Designing a minibinder against a CopY family repressor

The target is a transcriptional repressor of the CopY family from Armatimonadota, and the sequence used here may be just one domain of it. The site is mostly helical, with a patch of aliphatic and aromatic side chains bordered by polar and charged ones.

Target sequence: MIGSGLSRREREIVDILHRLGKSTAAEVHEAMTDAPSYSAVRSILRILEEKGHIRHEEDGKRYVYLPAEPRQAAAKSALNQVVQTFFGGSLEGMVRTFLSGDETTVSDEELNRLSAIIEQAKAKDKP

The starting binder has three helices and 69 residues: SDPYMAEVVRFIARTAAAIDDPDPARLKRRAASTLRDVRKMMKKAKKRSPRAYAALQQLRDILLLLMSN

Backbone model:
Amino acid sequence: MIGSGLSRREREIVDILHRLGKSTAAEVHEAMTDAPSYSAVRSILRILEEKGHIRHEEDGKRYVYLPAEPRQAAAKSALNQVVQTFFGGSLEGMVRTFLSGDETTVSDEELNRLSAIIEQAKAKDKP
Amino acid sequence: SDPYMAEVVRFIARTAAAIDDPDPARLKRRAASTLRDVRKMMKKAKKRSPRAYAALQQLRDILLLLMSN
């Protein structure tokens, strides 16, 4: 399901992360053969994460990237399908539905979780 | 407003948080807690909101996947 259709550069980055483990964007860039620009590497990392092939963690003030586990990648893809099916990918619709529930206040944790879904949906709308 | 669909949005957010948790044990605990609450809501929604029930079924399956192995 997830993993098919990766470009050559996308596969190279995933392979680097499997080999090196947790890596910053700079470390990935340094490990690539005939590397594209640093900004291109960051864009590919974003795309791979949006597709569910990799994830990041914060290490101090910077992101480190690592492969997504296959189970987590499949779960993320299925969750995106729920959002598409029941909300049409409508960010506004999800926010309005959430705010119209029995609670008028939103915890910081709930807001952060919803924000992550919003960011994911925005990335999906950009080819 | 449909209170069941508002709960679906809450469960989507909780499921996303579980998926993104880097600690495997905490991920499974969050998935299990969310699954328990999803199942409770499925019982309430089954005849009252078919749309929410369908969404909750898919969330249930996602959470079961996260807990597998």

The structures and binding effects below, however plausible, are computed rather than measured. Each candidate adds a few swaps to the best design so far, called the reference. Swaps are always in the binder, and residues numbered above 69 always belong to the target.

We begin with I12K, P22I and A55R. The binder's Ile12 sits in helix 1 against the target's Leu79, Val82, Val83, Phe87 and Met94. Ala55, in helix 3, rests on Phe86, and the loop residue Pro22 has no steady partner. With these swaps, binding is expected to fall far below the reference. No reliable pose emerges, so the new contacts are unknown. Burying a charged lysine among so many oily side chains is a likely cost, though the other swaps may contribute.

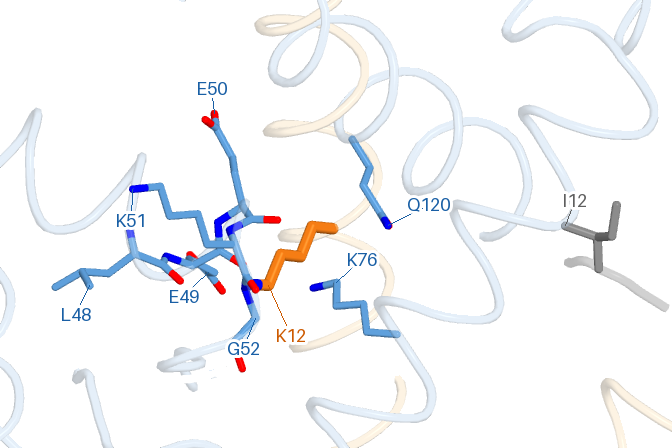
I12K overlaid on the reference pose near the target's Lys76 and Gln120, with the old side chain gray, the new one orange and target residues blue. These views use one predicted model apiece and draw its polar contacts as dashes; the text follows the consensus of the predictions, so the two can differ.

The next candidate has D2N and N69Q, at opposite ends of the binder. Asp2 has no regular contact, and Asn69 only grazes the target's Arg71. The pair makes for an essentially unchanged binder in the prediction. Gln69 now leans on Arg71, while Asn2 stays free. Chain ends are often mobile, which may be why the extra contact counts for little.

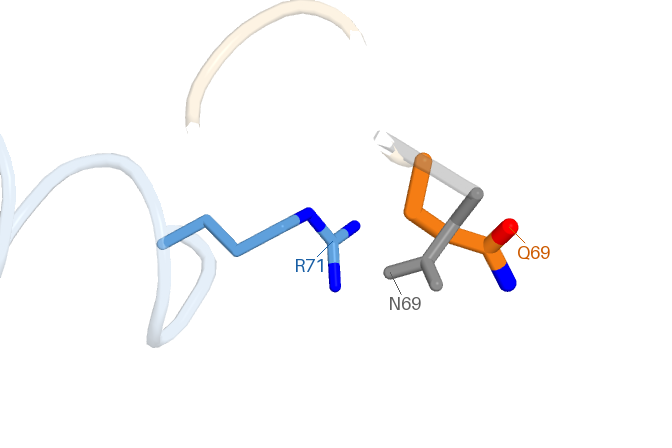
N69Q beside the target's Arg71, with the old binder overlaid on the new pose.

R10N, A13I and Q58M come together. In helix 1, Arg10 lies against Phe98 and Glu103 and forms a salt bridge with Glu110, while Ala13 just reaches Arg113. Gln58, in helix 3, touches Val82 and Phe86. According to the prediction, the binder is no better or worse at holding the target. Asn10 only brushes Phe98, Ile13 finds no lasting partner, and Met58 keeps the glutamine's neighbors. The salt bridge seems dispensable, perhaps because water competes for exposed charges.

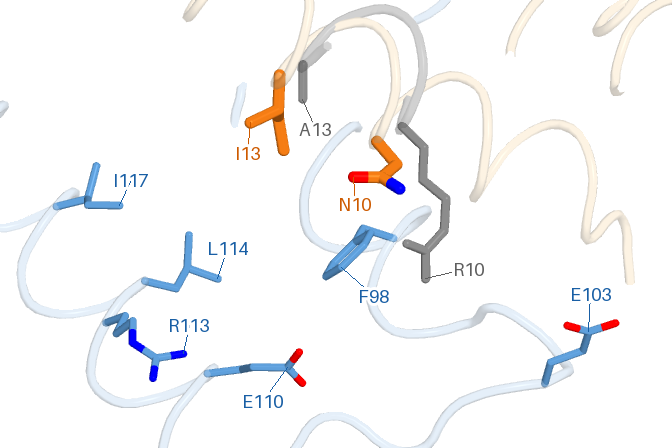
R10N and A13I with the target's Phe98, Glu103, Glu110 and Arg113.

Another candidate changes Arg10, with its bridge to Glu110, through R10K, and adds A17D and L65W. Ala17 touches Arg113, and Leu65 in helix 3 covers Arg71, Ala74 and Ala75. Introduced into the binder, these give a predicted affinity that is roughly conserved. Lys10 contacts Phe98 and Glu110 without the bridge, and Asp17 hardly meets Arg113. Trp65 keeps the leucine's partners and hydrogen bonds to the Arg71 backbone, but the binder's Ser68 loses its bond to that residue. Gains and losses may cancel.

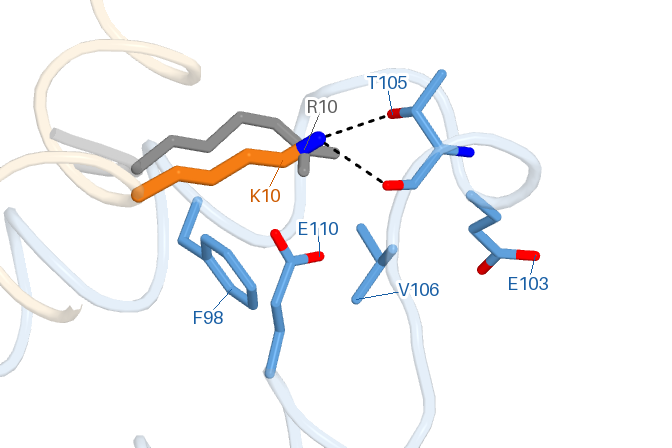
R10K with the target's Phe98, Glu103 and Glu110.

Now D2N is combined with A13M and K40R. Asp2 and Lys40, the latter in helix 2, have no steady target contact, and Ala13 skims Arg113. Under these swaps, predicted affinity goes up, and all three are carried into a new reference. Met13 stretches across Phe98, Glu110, Arg113 and Leu114, whereas Asn2 only grazes Ser100 and Arg40 stays clear. Methionine is the likeliest source of the gain, although it is not tested alone. Its long, flexible chain may reach a hydrophobic surface that both alanine and the branched isoleucine miss.

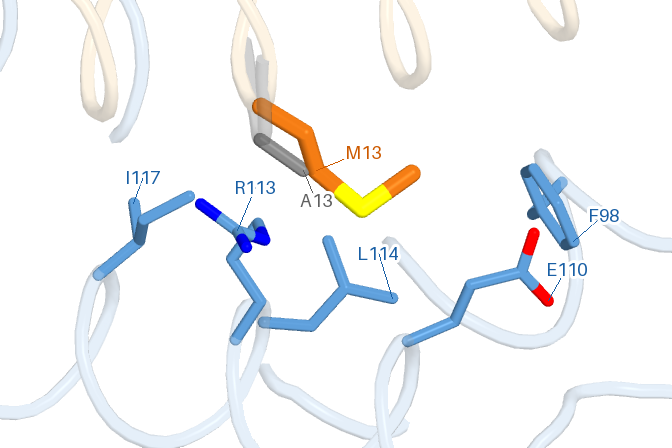
A13M among the target's Phe98, Glu110, Arg113, Leu114 and Ile117.

M13E and A55K follow, replacing the methionine beside Phe98 and Leu114 and the alanine on Phe86. Our model estimates that they sharply diminish binding. It cannot place this binder with confidence. Glutamate would bring a negative charge next to both hydrophobic residues and the target's Glu110, and lysine may crowd Phe86. Either could explain the loss.

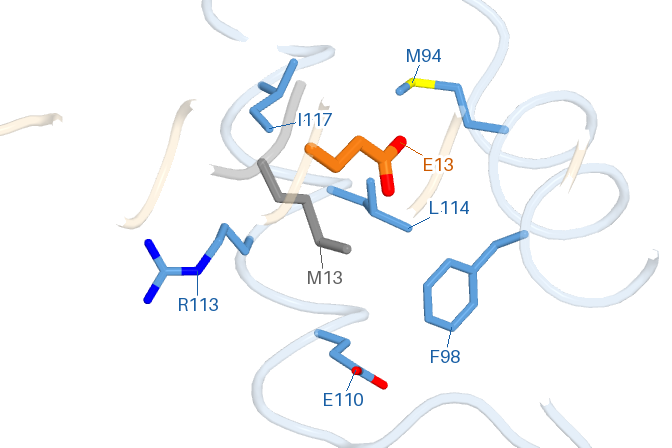
M13E overlaid on the reference pose, near the target's Phe98, Glu110, Arg113 and Leu114.

The next pairing is V8F and N69Q. Val8, in helix 1, touches only Phe87, and in this reference Asn69 hydrogen bonds to Arg71 through the backbone. Binding is expected to increase, and the reference takes on both swaps. Phe8 reaches Val82, Phe86 and Phe87, while Gln69 has no steady contact. Nearby, the binder's Val9 and Ile12 exchange some partners, picking up Met94 and Val83 respectively. Since N69Q was part of a neutral pair earlier, the gain probably comes from a larger ring nestling against the target's own aromatics.

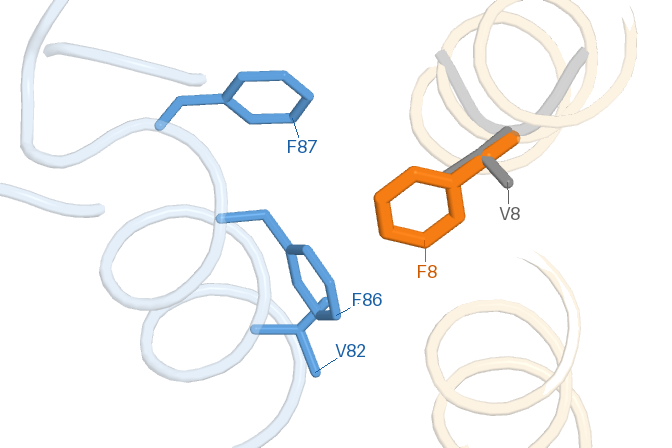
V8F against the target's Val82, Phe86 and Phe87.

A17S, I19E and R51K are tried together. Ala17 is now barely in reach of Arg113, and Arg51 in helix 3 lies on Phe86. Ile19 sits against Ala75, Lys76 and Leu79, with a backbone hydrogen bond to Gln72. The set makes for a much worse binder in the prediction, with no dependable pose. Glutamate might pair with Lys76, but it would put charge against Ala75 and Leu79. That makes I19E a suspect, without clearing the others.

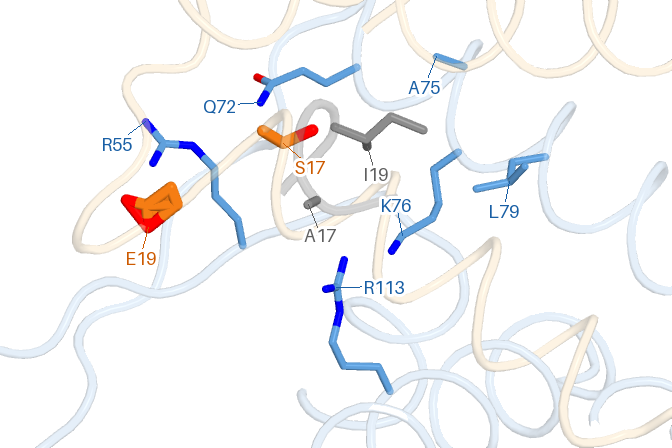
I19E and A17S overlaid on the reference pose, with the target's Gln72, Ala75, Lys76, Leu79 and Arg113.

Next come N2L and I62V. In the current reference, Asn2 has a backbone hydrogen bond with Ser100, and Ile62 in helix 3 fits against Ala75, Ala78 and Leu79. According to the prediction, the binder becomes far worse at holding the target. Leu2 gives up the bond and touches Thr97. Val62 keeps the same neighbors with one carbon fewer, and the binder's Ile12 loses Met94 and Ile117. Looser packing may let the binder shift, though these contacts hardly account for so large a drop.

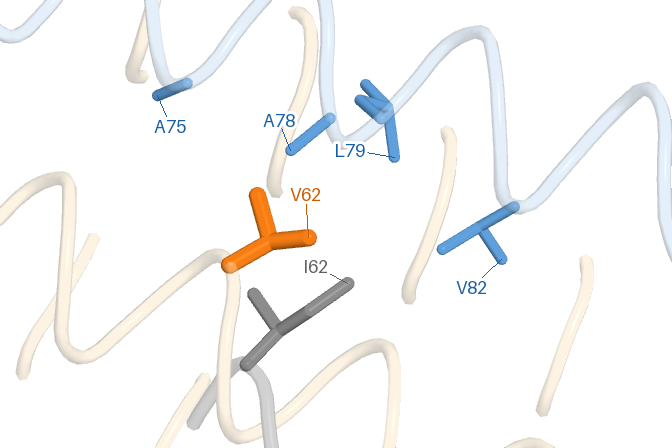
I62V facing the target's Ala75, Ala78, Leu79 and Val82.

A6M, V9I and R10V all fall in helix 1. Ala6 lightly touches Thr97, Phe98, Ser100 and Gly101, Val9 is enclosed by Phe87, Met94, Thr97 and Phe98, and Arg10 now rests only on Phe98. Together they give a predicted affinity that is severely compromised. Met6 reaches Thr104, and Ile9 and Val10 keep the old partners. However, Asn2 loses its bond to Ser100, and Ile12 loses Val83 and Ile117. Added bulk at positions 6 and 9 may push the helix out of its seat.

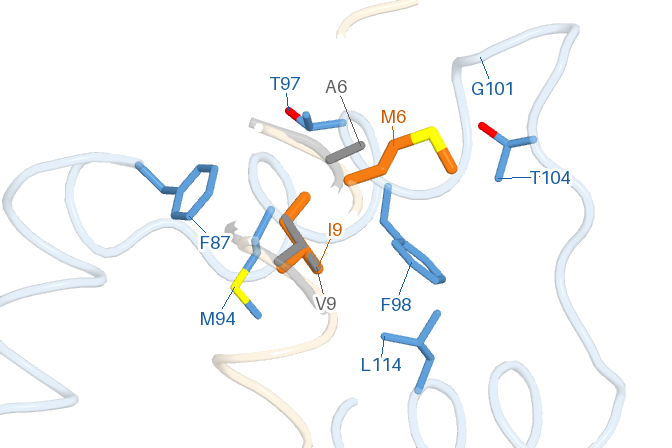
V9I and A6M with the target's Phe87, Met94, Thr97, Phe98 and Thr104.

Another candidate carries M5V, I62V and L65S. Met5 grazes Phe86 and Thr97, while Ile62 and Leu65 together cover the target helix from Arg71 to Leu79. Under these swaps, predicted affinity goes down steeply, and no trustworthy pose remains. All three shorten a side chain, and serine adds polarity. Since tryptophan was tolerated at position 65, that spot plausibly needs a sizable nonpolar surface, but I62V has also appeared in another large loss.

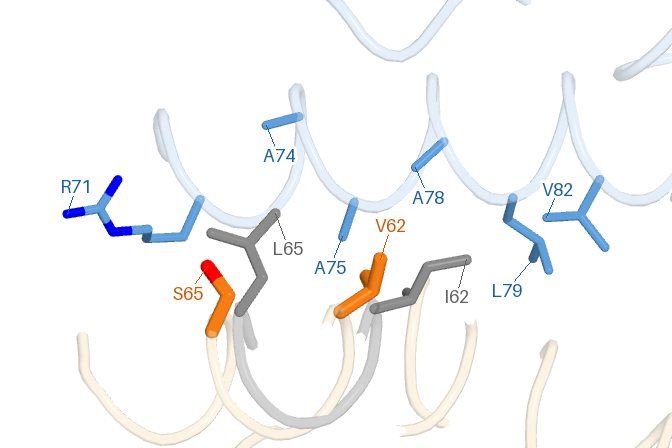
I62V and L65S overlaid on the reference pose, along the target's Arg71, Ala74, Ala75, Ala78 and Leu79.

S1G, Q58R and L66M alter the binder's first residue and helix 3. Ser1 touches Ser100, Gln58 touches Val82, and Leu66 meets Gln72 and Ala75. Our model estimates little change in binding. Gly1 only brushes Ser100, Arg58 still lies on Val82, and Met66 keeps Ala75. Position 58 has now accepted glutamine, methionine and arginine, suggesting that a long stem is enough and the tip matters little.

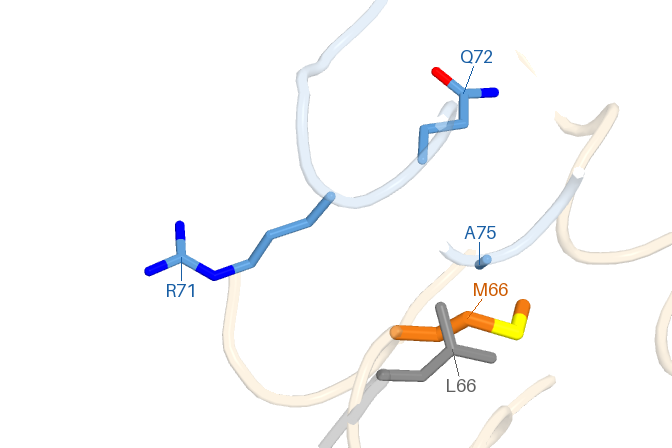
L66M near the target's Arg71, Gln72 and Ala75.

Then come F8V and S68A. Phe8 contacts Val82, Phe86 and Phe87, and Ser68, in the closing loop, hydrogen bonds to Arg71. Binding is expected to decrease relative to the reference. Val8 retains only Phe87, and Ala68, with no hydroxyl, scarcely touches Arg71. This mirrors the earlier gain and strengthens the case for phenylalanine, though the lost hydrogen bond may share the cost.

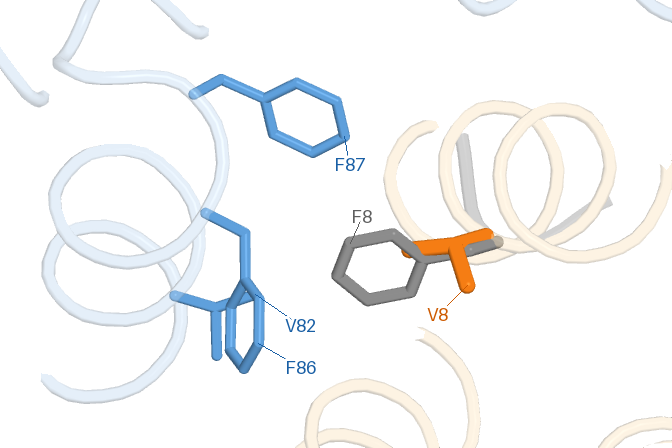
F8V beside the target's Val82, Phe86 and Phe87.

A16L is paired with L66M. Ala16, in helix 1, sits against Ile117, and Leu66 lies on Gln72 and Ala75. The prediction is a much weaker binder. Leu16 contacts Leu79 instead of Ile117, and Met66 barely reaches Ala75. Elsewhere, Ile12 parts from Ile117, Leu27 from Gln72 and Asn2 from Ser100. Because L66M was tolerated in other company, the likelier cause is a leucine too large for the space alanine occupies.

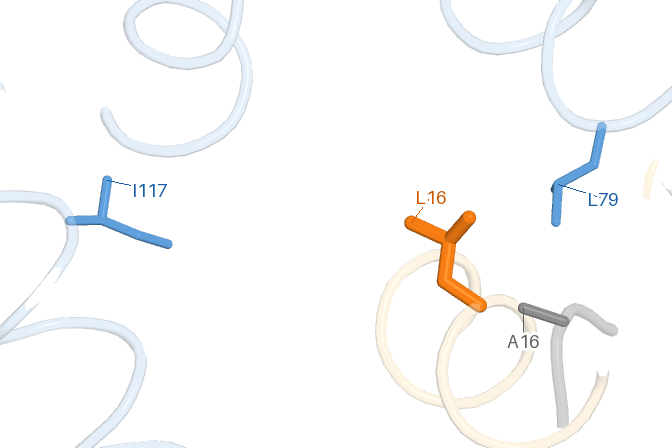
A16L with the target's Leu79 and Ile117.

In the T15I and R51K candidate, the old residues are Thr15, in helix 1 against Leu79, and Arg51, on Phe86. According to the prediction, the binder is far poorer at holding the target. Ile15 still touches Leu79, but Lys51 only skims Phe86. Ile12 loses Met94 and Ile117, and the Asn2 bond disappears. Arginine's flat guanidinium group may suit an aromatic ring better than lysine's amine. Both candidates with R51K fare badly, though neither isolates it.

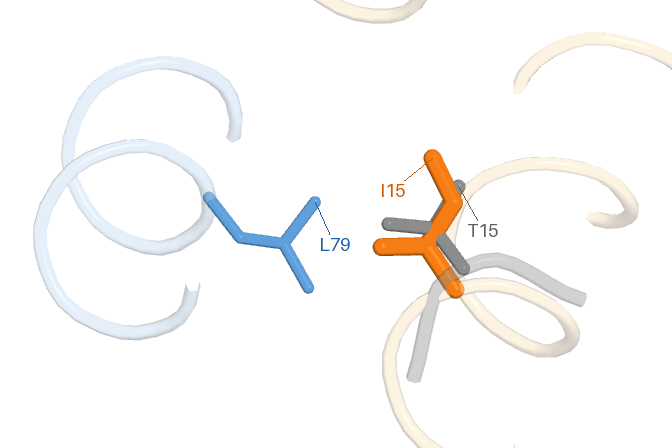
T15I next to the target's Leu79.

P3M and L27K change Pro3, which starts helix 1 and grazes Gly101, and Leu27, which reaches from helix 2 to Gln72. They give a predicted affinity that is greatly reduced. Met3 has no steady contact, Lys27 hardly touches Gln72, and again Asn2 loses Ser100 and Ile12 loses Met94. The replaced contacts are too modest to explain this, so proline and leucine may also support the binder's own fold.

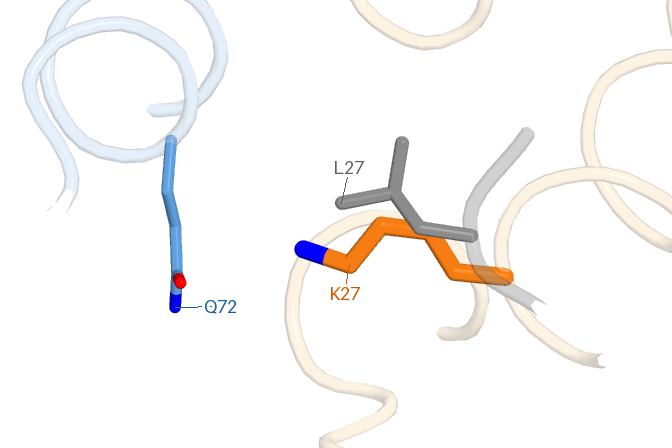
L27K near the target's Gln72.

The best design overall carries D2N, V8F, A13M, K40R and N69Q. It is predicted to bind far better than the start, with a confidently modelled interface.

Final sequence: SNPYMAEFVRFIMRTAAAIDDPDPARLKRRAASTLRDVRRMMKKAKKRSPRAYAALQQLRDILLLLMSQ

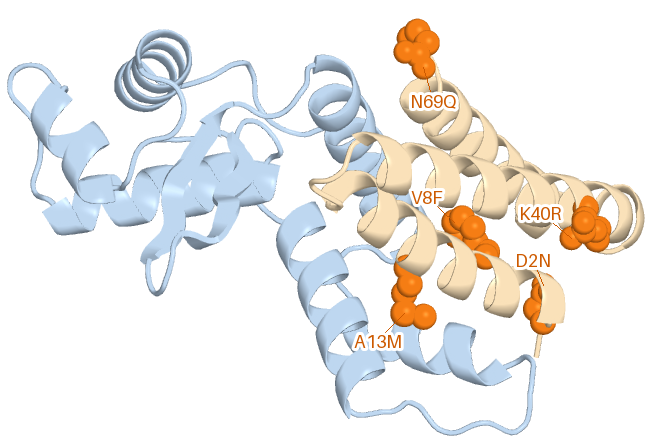
The final complex, with the target pale blue, the binder pale orange and side chains that differ from the start as orange spheres.

The predictions favor a closely fitted hydrophobic face on the binder's helix 1. That means an aromatic ring at position 8 for the target's Val82, Phe86 and Phe87, and a long, flexible nonpolar chain at 13 for Phe98, Leu114 and Ile117. Val9, Ile12 and Ile19 fill out this face, with a small alanine at 16. On helix 3, the predictions favor keeping Arg51 and Ala55 at Phe86, and Ile62 and a large nonpolar residue at 65 around Ala75. Asn2, Asp20 and Ser68 supply polar contacts to Ser100, Lys76 and Arg71, while positions 58 and 69 look forgiving.

The changes to avoid appear to be charge at 12, 13, 19 or 55, extra bulk at 6, 9 or 16, and shorter side chains at 8, 62 or 65. Because every swap came with others, these remain inferences about what the predictions favor.